Redesigning a minibinder against a DUF1653 domain-containing protein, one mutation at a time

The target is a DUF1653 domain-containing protein from Clostridiaceae, and the sequence shown may be only one domain of it.

Target sequence: MNRRIIPGGLYRHYKNKWYFVIGEARHTETDEVFVSYFPLYGEDPVLYVRPKTMFLEAIDPVNTNGLQKWRFLESDATEIDLKEKVELLHQSQVILHKMGLAIVED
Starting minibinder: SEEEEEEEEEEEEEDEELYELLKKLLKNFLKSVEEGKVSINMIKFYLDVAEEYIKYSPGKAKELIKLYEELAKKYEEMKRNQ

Every structure and every binding outcome described here is computed rather than measured, so real experiments could disagree.

Each mutation is tried on the best design so far and is kept only if predicted binding improves. The first mutant carries L25G, in the binder's first helix. Leu25 packs against Leu89, His90 and Gln93 on a helix of the target, and its backbone also hydrogen-bonds to Gln93. Relative to the best design so far, L25G is predicted to make the interaction with the target much weaker. Gly25 keeps no steady contact with the target, and the binder's Phe45 loses its contacts with Asp76, Ala77 and Lys85. The likely reason is that glycine has no side chain to fill the space leucine occupied.

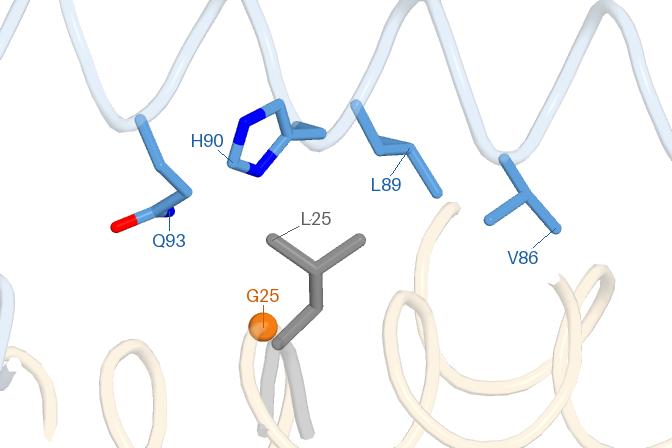
Close-up of L25G, with the old side chain in gray, the new one in orange and the target's Val86, Leu89, His90 and Gln93 in blue. Only one of the repeated predictions is pictured each time, with dashes for its possible hydrogen bonds; a bond that most other predictions lack is treated as absent in the text.

The next mutant carries E13R, near the start of the same binder helix. Glu13 has no steady contact with the target, so this mutation swaps a negative charge for a positive one away from the interface. Incorporating E13R is not expected to alter affinity. Arg13 makes no steady contact either, which probably explains why even a reversal of charge matters so little here.

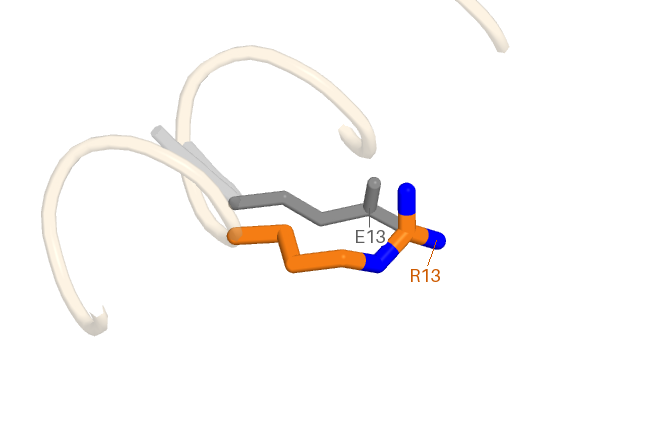
Close-up of E13R, where no target residue is close enough to be drawn.

L21I changes the shape of a greasy side chain in the middle of the first helix. Leu21 packs against Val86 and His90 of the target. Looking at L21I, the predicted binding verdict is neutral. Ile21 still packs on Val86 but gives up His90. Leucine and isoleucine are similar in size and equally nonpolar, so the surviving contact with Val86 may be enough to hold binding level.

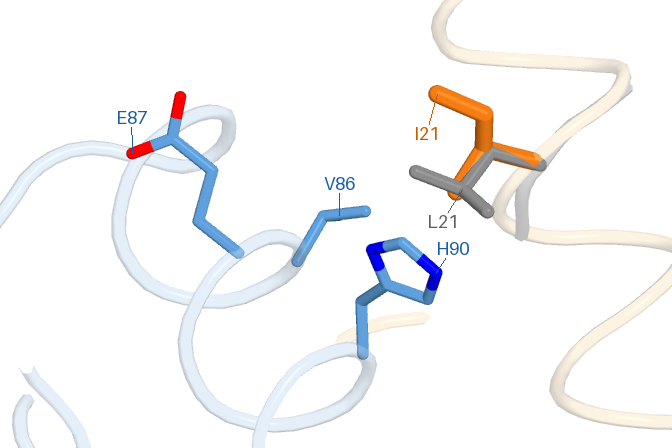
Close-up of L21I with the target's Val86, Glu87 and His90.

E52L moves to the binder's second helix. Glu52 packs against the target's Leu82 and forms a salt bridge with Lys85, so the mutation trades a charged side chain for a nonpolar one. Relative to the best design so far, E52L is predicted to make the interaction neither stronger nor weaker. Leu52 still packs on Leu82, while the salt bridge is gone and Phe45 loses contact with Asp76 and Ala77. Perhaps leucine's nonpolar match with Leu82 offsets the lost charge pairing.

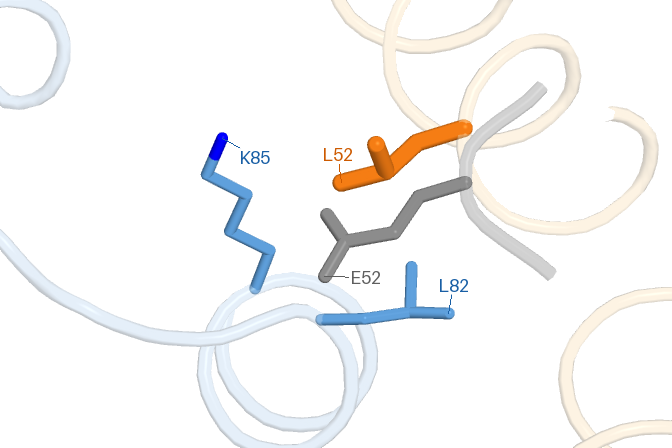
Close-up of E52L with the target's Leu82 and Lys85.

E52W puts a much larger side chain at the same place, again replacing the glutamate that touches Leu82 and pairs with Lys85. Incorporating E52W is expected to reduce affinity sharply. The model no longer settles on a reliable placement for this mutant, so its new contacts cannot be read. Since the smaller Leu52 is tolerated without the salt bridge, the bulk of tryptophan is the more likely problem.

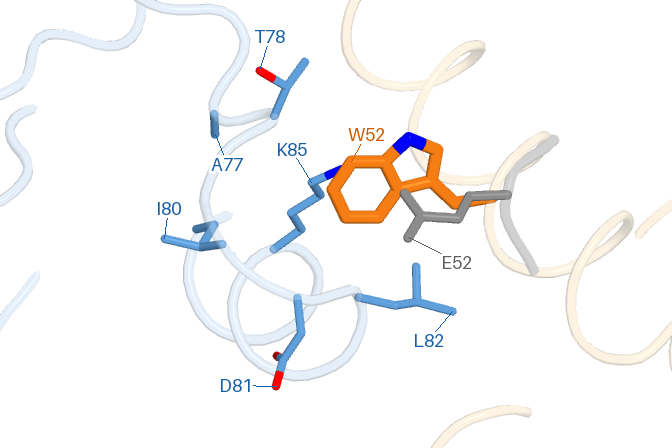
Close-up of E52W, laid onto the earlier design's pose, with the target's Ala77, Thr78, Ile80, Asp81, Leu82 and Lys85.

L25N returns to the position that packs on Leu89, His90 and Gln93. Asparagine is closer to leucine in size than glycine is, but it is polar. Looking at L25N, the predicted binding verdict is strongly unfavorable. Here too the binder has no dependable modelled position, so there are no new contacts to interpret. A plausible reason is that a polar side chain is a poor replacement for leucine in a largely nonpolar contact.

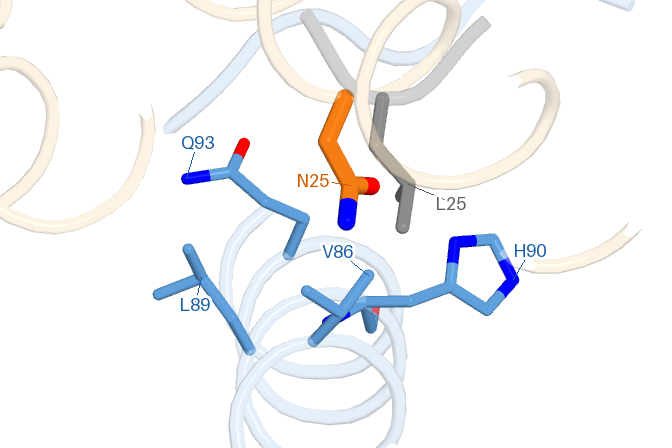
Close-up of L25N with the target's Val86, Leu89, His90 and Gln93.

N41R sits at the start of the binder's second helix. Asn41 packs only on Ile6, in a target loop, with the acidic residues Glu74 and Asp76 nearby. Relative to the best design so far, N41R is predicted to make the interaction stronger, so it is carried forward. Arg41 packs on Ile6 and Gly8, forms salt bridges with Glu74 and Asp76, and hydrogen-bonds to Ser75. Some contacts elsewhere are lost, including Asn28 with Ile103, and the binder's Asp48 now lies near the like-charged Asp76. The gain probably comes from arginine's long, positively charged side chain meeting an acidic patch.

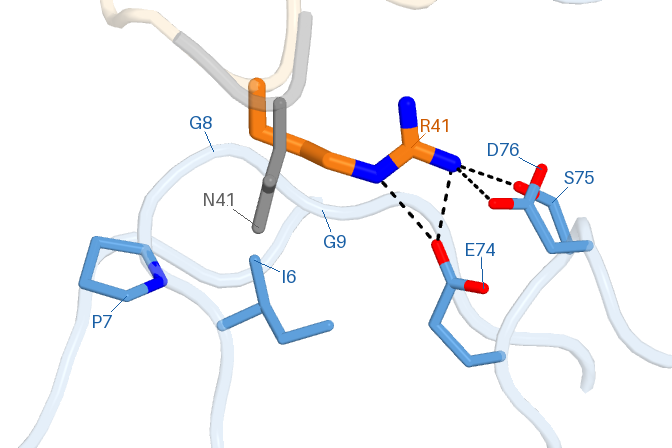
Close-up of N41R with the target's Ile6, Pro7, Gly8, Gly9, Glu74, Ser75 and Asp76.

Y46F removes a single hydroxyl group from the second helix. Tyr46 packs on the target's Leu89 and hydrogen-bonds to Gln93. Incorporating Y46F is predicted to reduce affinity greatly. No trustworthy arrangement of the complex emerges, so the new contacts are unknown. Phenylalanine keeps the aromatic ring but cannot make the hydroxyl's hydrogen bond, which suggests that this polar contact matters.

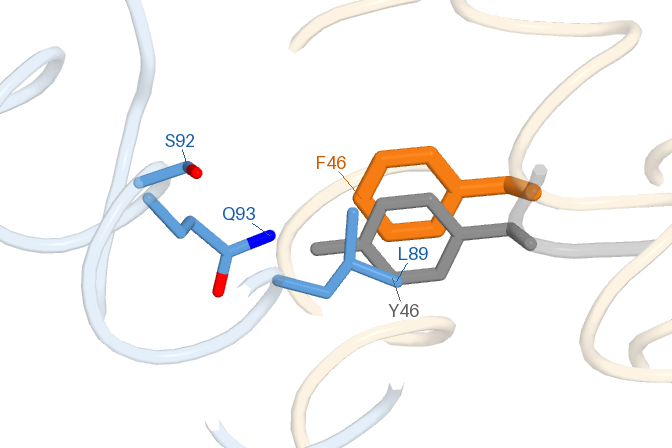
Close-up of Y46F with the target's Leu89, Ser92 and Gln93.

K37L lies in the loop between the binder's two helices. Lys37 packs on Leu101 of the target, and the mutation replaces its charged side chain with a nonpolar one. Looking at K37L, the predicted binding verdict is neutral. Leu37 packs on the same Leu101, and the only other change is that Phe45 loses contact with Ser75. The lysine's charge had no partner on the target, so losing it likely costs little.

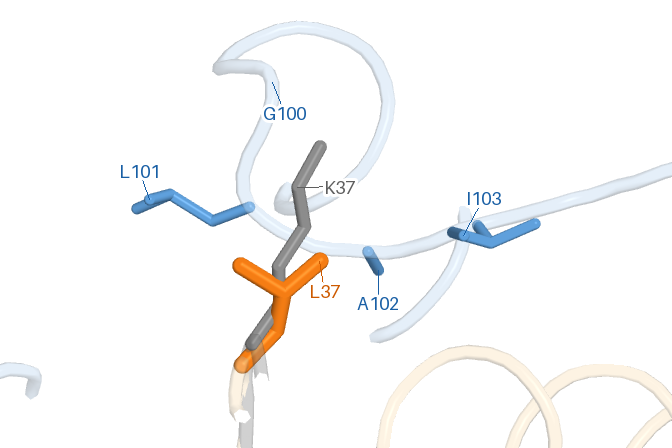
Close-up of K37L with the target's Gly100, Leu101, Ala102 and Ile103.

F45L shrinks an aromatic side chain in the second helix. Phe45 packs on Leu10, Ser75 and Leu89 of the target. Relative to the best design so far, F45L is predicted to make the interaction much weaker. Leu45 only grazes Gly8, Gly9 and Glu74, and Arg41 loses both its contact with Gly8 and its salt bridge with Glu74. Leucine is nonpolar too, so the missing size and aromatic ring are the likelier cause.

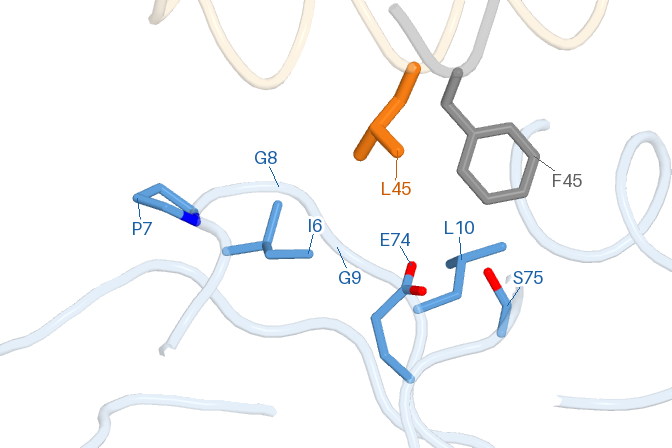
Close-up of F45L with the target's Ile6, Pro7, Gly8, Gly9, Leu10, Glu74 and Ser75.

R41S goes back to the start of the second helix, where Arg41 packs on Ile6 and Gly8, pairs with Glu74 and Asp76, and hydrogen-bonds to Ser75. Incorporating R41S is expected to reduce affinity. Ser41 makes only slight contact with Ile6, Pro7, Gly8 and Gly9, though Phe45 picks up Ala77. Serine is short and uncharged, so it probably cannot replace arginine's reach or its charge pairing.

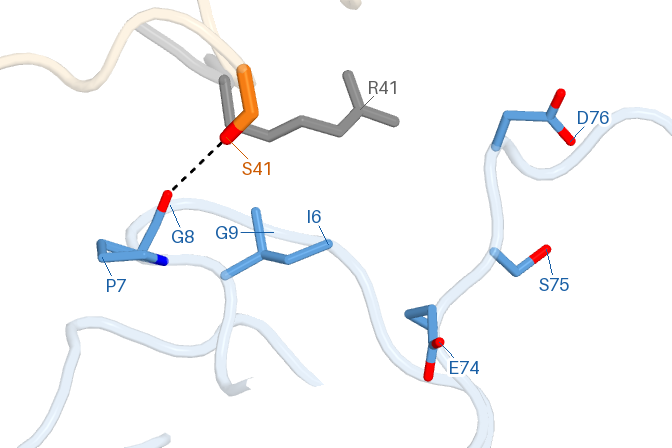
Close-up of R41S with the target's Ile6, Pro7, Gly8, Gly9, Glu74, Ser75 and Asp76.

L25T tries a third side chain in place of the leucine that packs on Leu89, His90 and Gln93. Looking at L25T, the predicted binding verdict is strongly unfavorable. Thr25 still packs on Leu89, and its backbone still hydrogen-bonds to Gln93, but the packing on His90 and Gln93 is gone. Ser32 also loses its hydrogen bond to the backbone of Ile103. Because the backbone bond survives, the shortfall more likely lies in threonine's smaller, more polar side chain.

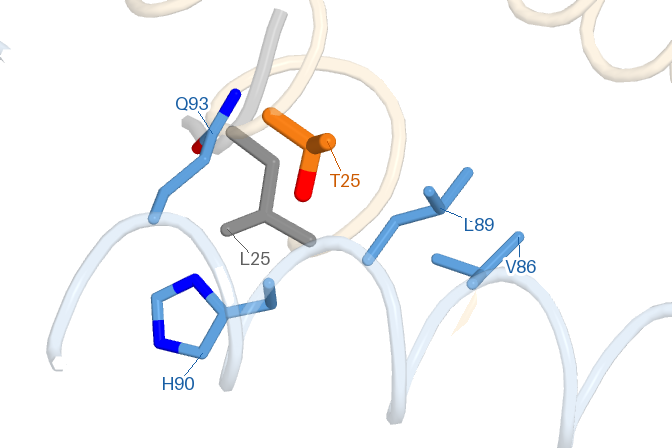
Close-up of L25T with the target's Val86, Leu89, His90 and Gln93.

Y46H gives the second helix a different ring, one that can still form hydrogen bonds. Tyr46 packs on Leu89 and hydrogen-bonds to Gln93. Relative to the best design so far, Y46H is predicted to make the interaction weaker. His46 keeps both contacts, yet Arg41 loses its hydrogen bond to Ser75 and its salt bridge with Asp76, and Met42 loses Leu10. The contacts at position 46 do not explain the result; those distant losses may contribute.

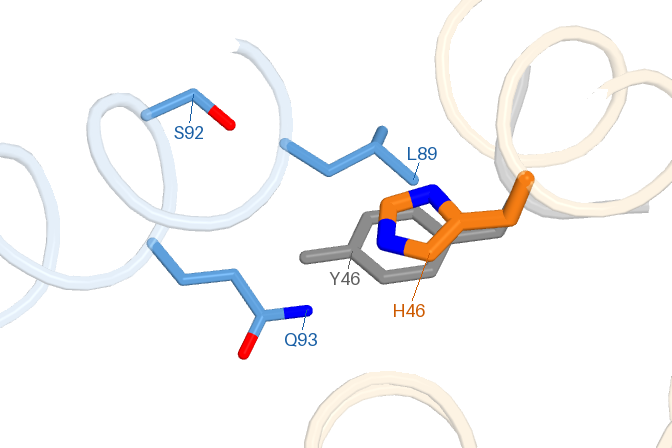
Close-up of Y46H with the target's Leu89, Ser92 and Gln93.

S32L is near the end of the first helix. The side chain of Ser32 hydrogen-bonds to the backbone of Ile103, in a loop of the target. Incorporating S32L is predicted to reduce affinity. Leu32 packs on Ala102 instead, while Lys31 loses its packing on Glu105 and Glu35 its packing on Ile103. Leucine cannot make a side-chain hydrogen bond, and one small nonpolar contact may not make up for that.

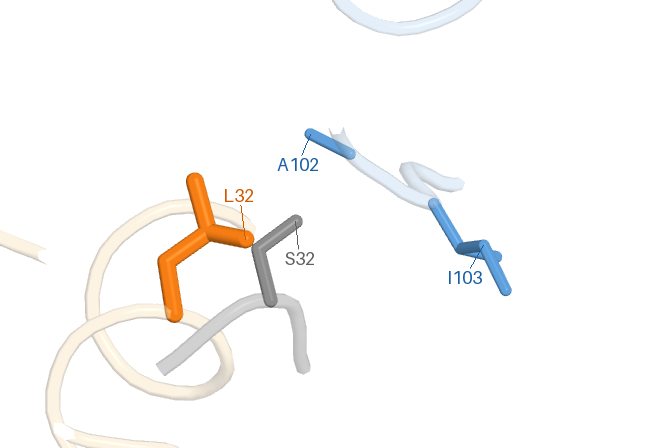
Close-up of S32L with the target's Ala102 and Ile103.

S32W places a large aromatic side chain at that same serine, again giving up its hydrogen bond to the backbone of Ile103. Looking at S32W, the predicted binding verdict is neutral. Trp32 packs on Gln93, Leu96 and His97 of the target helix. Lys31 loses its salt bridge with Glu105, but the backbone of Lys37 gains a hydrogen bond with that of Ile103. Tryptophan's broad new contact area plausibly balances what is lost.

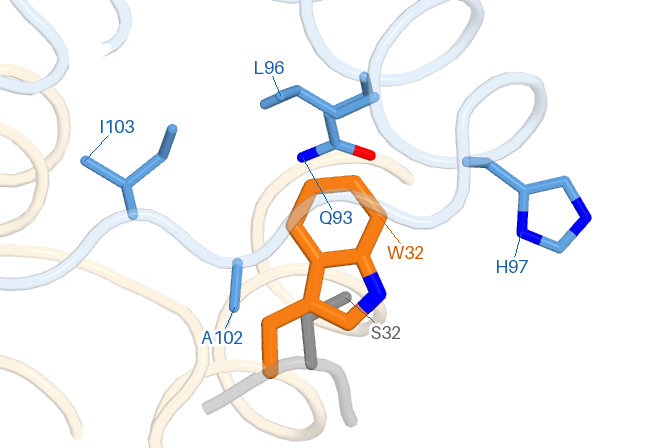
Close-up of S32W with the target's Gln93, Leu96, His97, Ala102 and Ile103.

L18Y is in the first helix, where Leu18 packs on Leu82, Lys83 and Val86 of the target. The mutation adds both an aromatic ring and a hydroxyl. Relative to the best design so far, L18Y is predicted to make the interaction weaker. Tyr18 packs on Lys83, Val86 and Glu87 and hydrogen-bonds to Glu87, but it no longer touches Leu82. The polar gain apparently does not repay the lost nonpolar contact, although Leu22, Met42 and Phe45 also lose contacts.

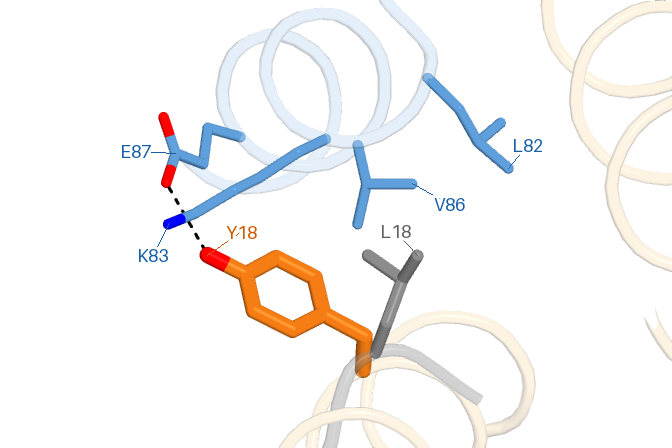
Close-up of L18Y with the target's Leu82, Lys83, Val86 and Glu87.

S39P is in the loop just before the second helix. Ser39 makes only glancing contact with Pro7 and Gly8 in the target. Incorporating S39P is expected to boost affinity, and the mutation joins N41R in the best design so far. Pro39 packs firmly on both residues. Met42 gains Gly8 and Phe45 gains Asp76, while Arg41 loses its links to Ser75 and Asp76. Proline's larger nonpolar surface probably suits this spot better than a small polar serine.

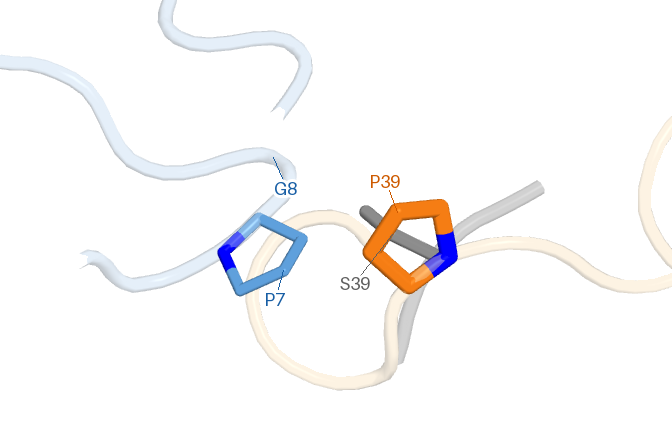
Close-up of S39P with the target's Pro7 and Gly8.

F29L trims an aromatic side chain in the first helix. Phe29 lies at the edge of the interface, with only a light touch on Gln93 of the target. Looking at F29L, the predicted binding verdict is neutral. Leu29 touches Gln93 just as lightly, while Asn28 gains a contact with Gln93 and Met42 swaps Gly8 for Leu96. With so little contact to begin with, the smaller side chain likely has little to lose.

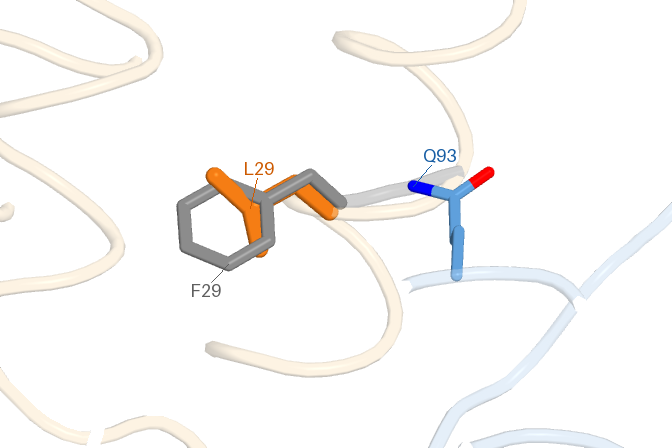
Close-up of F29L with the target's Gln93.

The best design overall is therefore the starting minibinder with N41R + S39P, and it is predicted to bind far more strongly than the starting design.

Final design: SEEEEEEEEEEEEEDEELYELLKKLLKNFLKSVEEGKVPIRMIKFYLDVAEEYIKYSPGKAKELIKLYEELAKKYEEMKRNQ

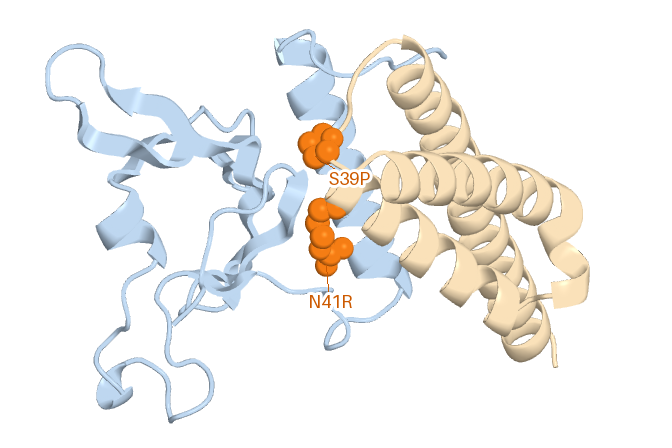
The whole final complex, with the target in pale blue, the binder in pale orange and the side chains that differ from the start shown as orange spheres.

For this target, the predictions favor a binder whose two helices present a nonpolar face to the target helix running from Leu82 to Leu96. Position 25 needs leucine: glycine, asparagine and threonine all fare far worse. Position 45 favors the full size of phenylalanine over leucine, and position 18 favors leucine over tyrosine. Position 46 favors tyrosine, since neither phenylalanine nor histidine matches it. Near the target's Glu74 and Asp76, position 41 favors a long, positive arginine over asparagine or serine. Beside Pro7 and Gly8, position 39 favors proline over serine.

Other places are more forgiving. Position 21 accepts leucine or isoleucine, and position 52 accepts glutamate or leucine but not bulky tryptophan. Position 32 holds level with serine or tryptophan, while leucine is worse. The single changes tried at positions 13, 29 and 37 make no predicted difference. The main things to avoid are small or polar side chains at position 25, a smaller one at position 45, and the loss of arginine at position 41.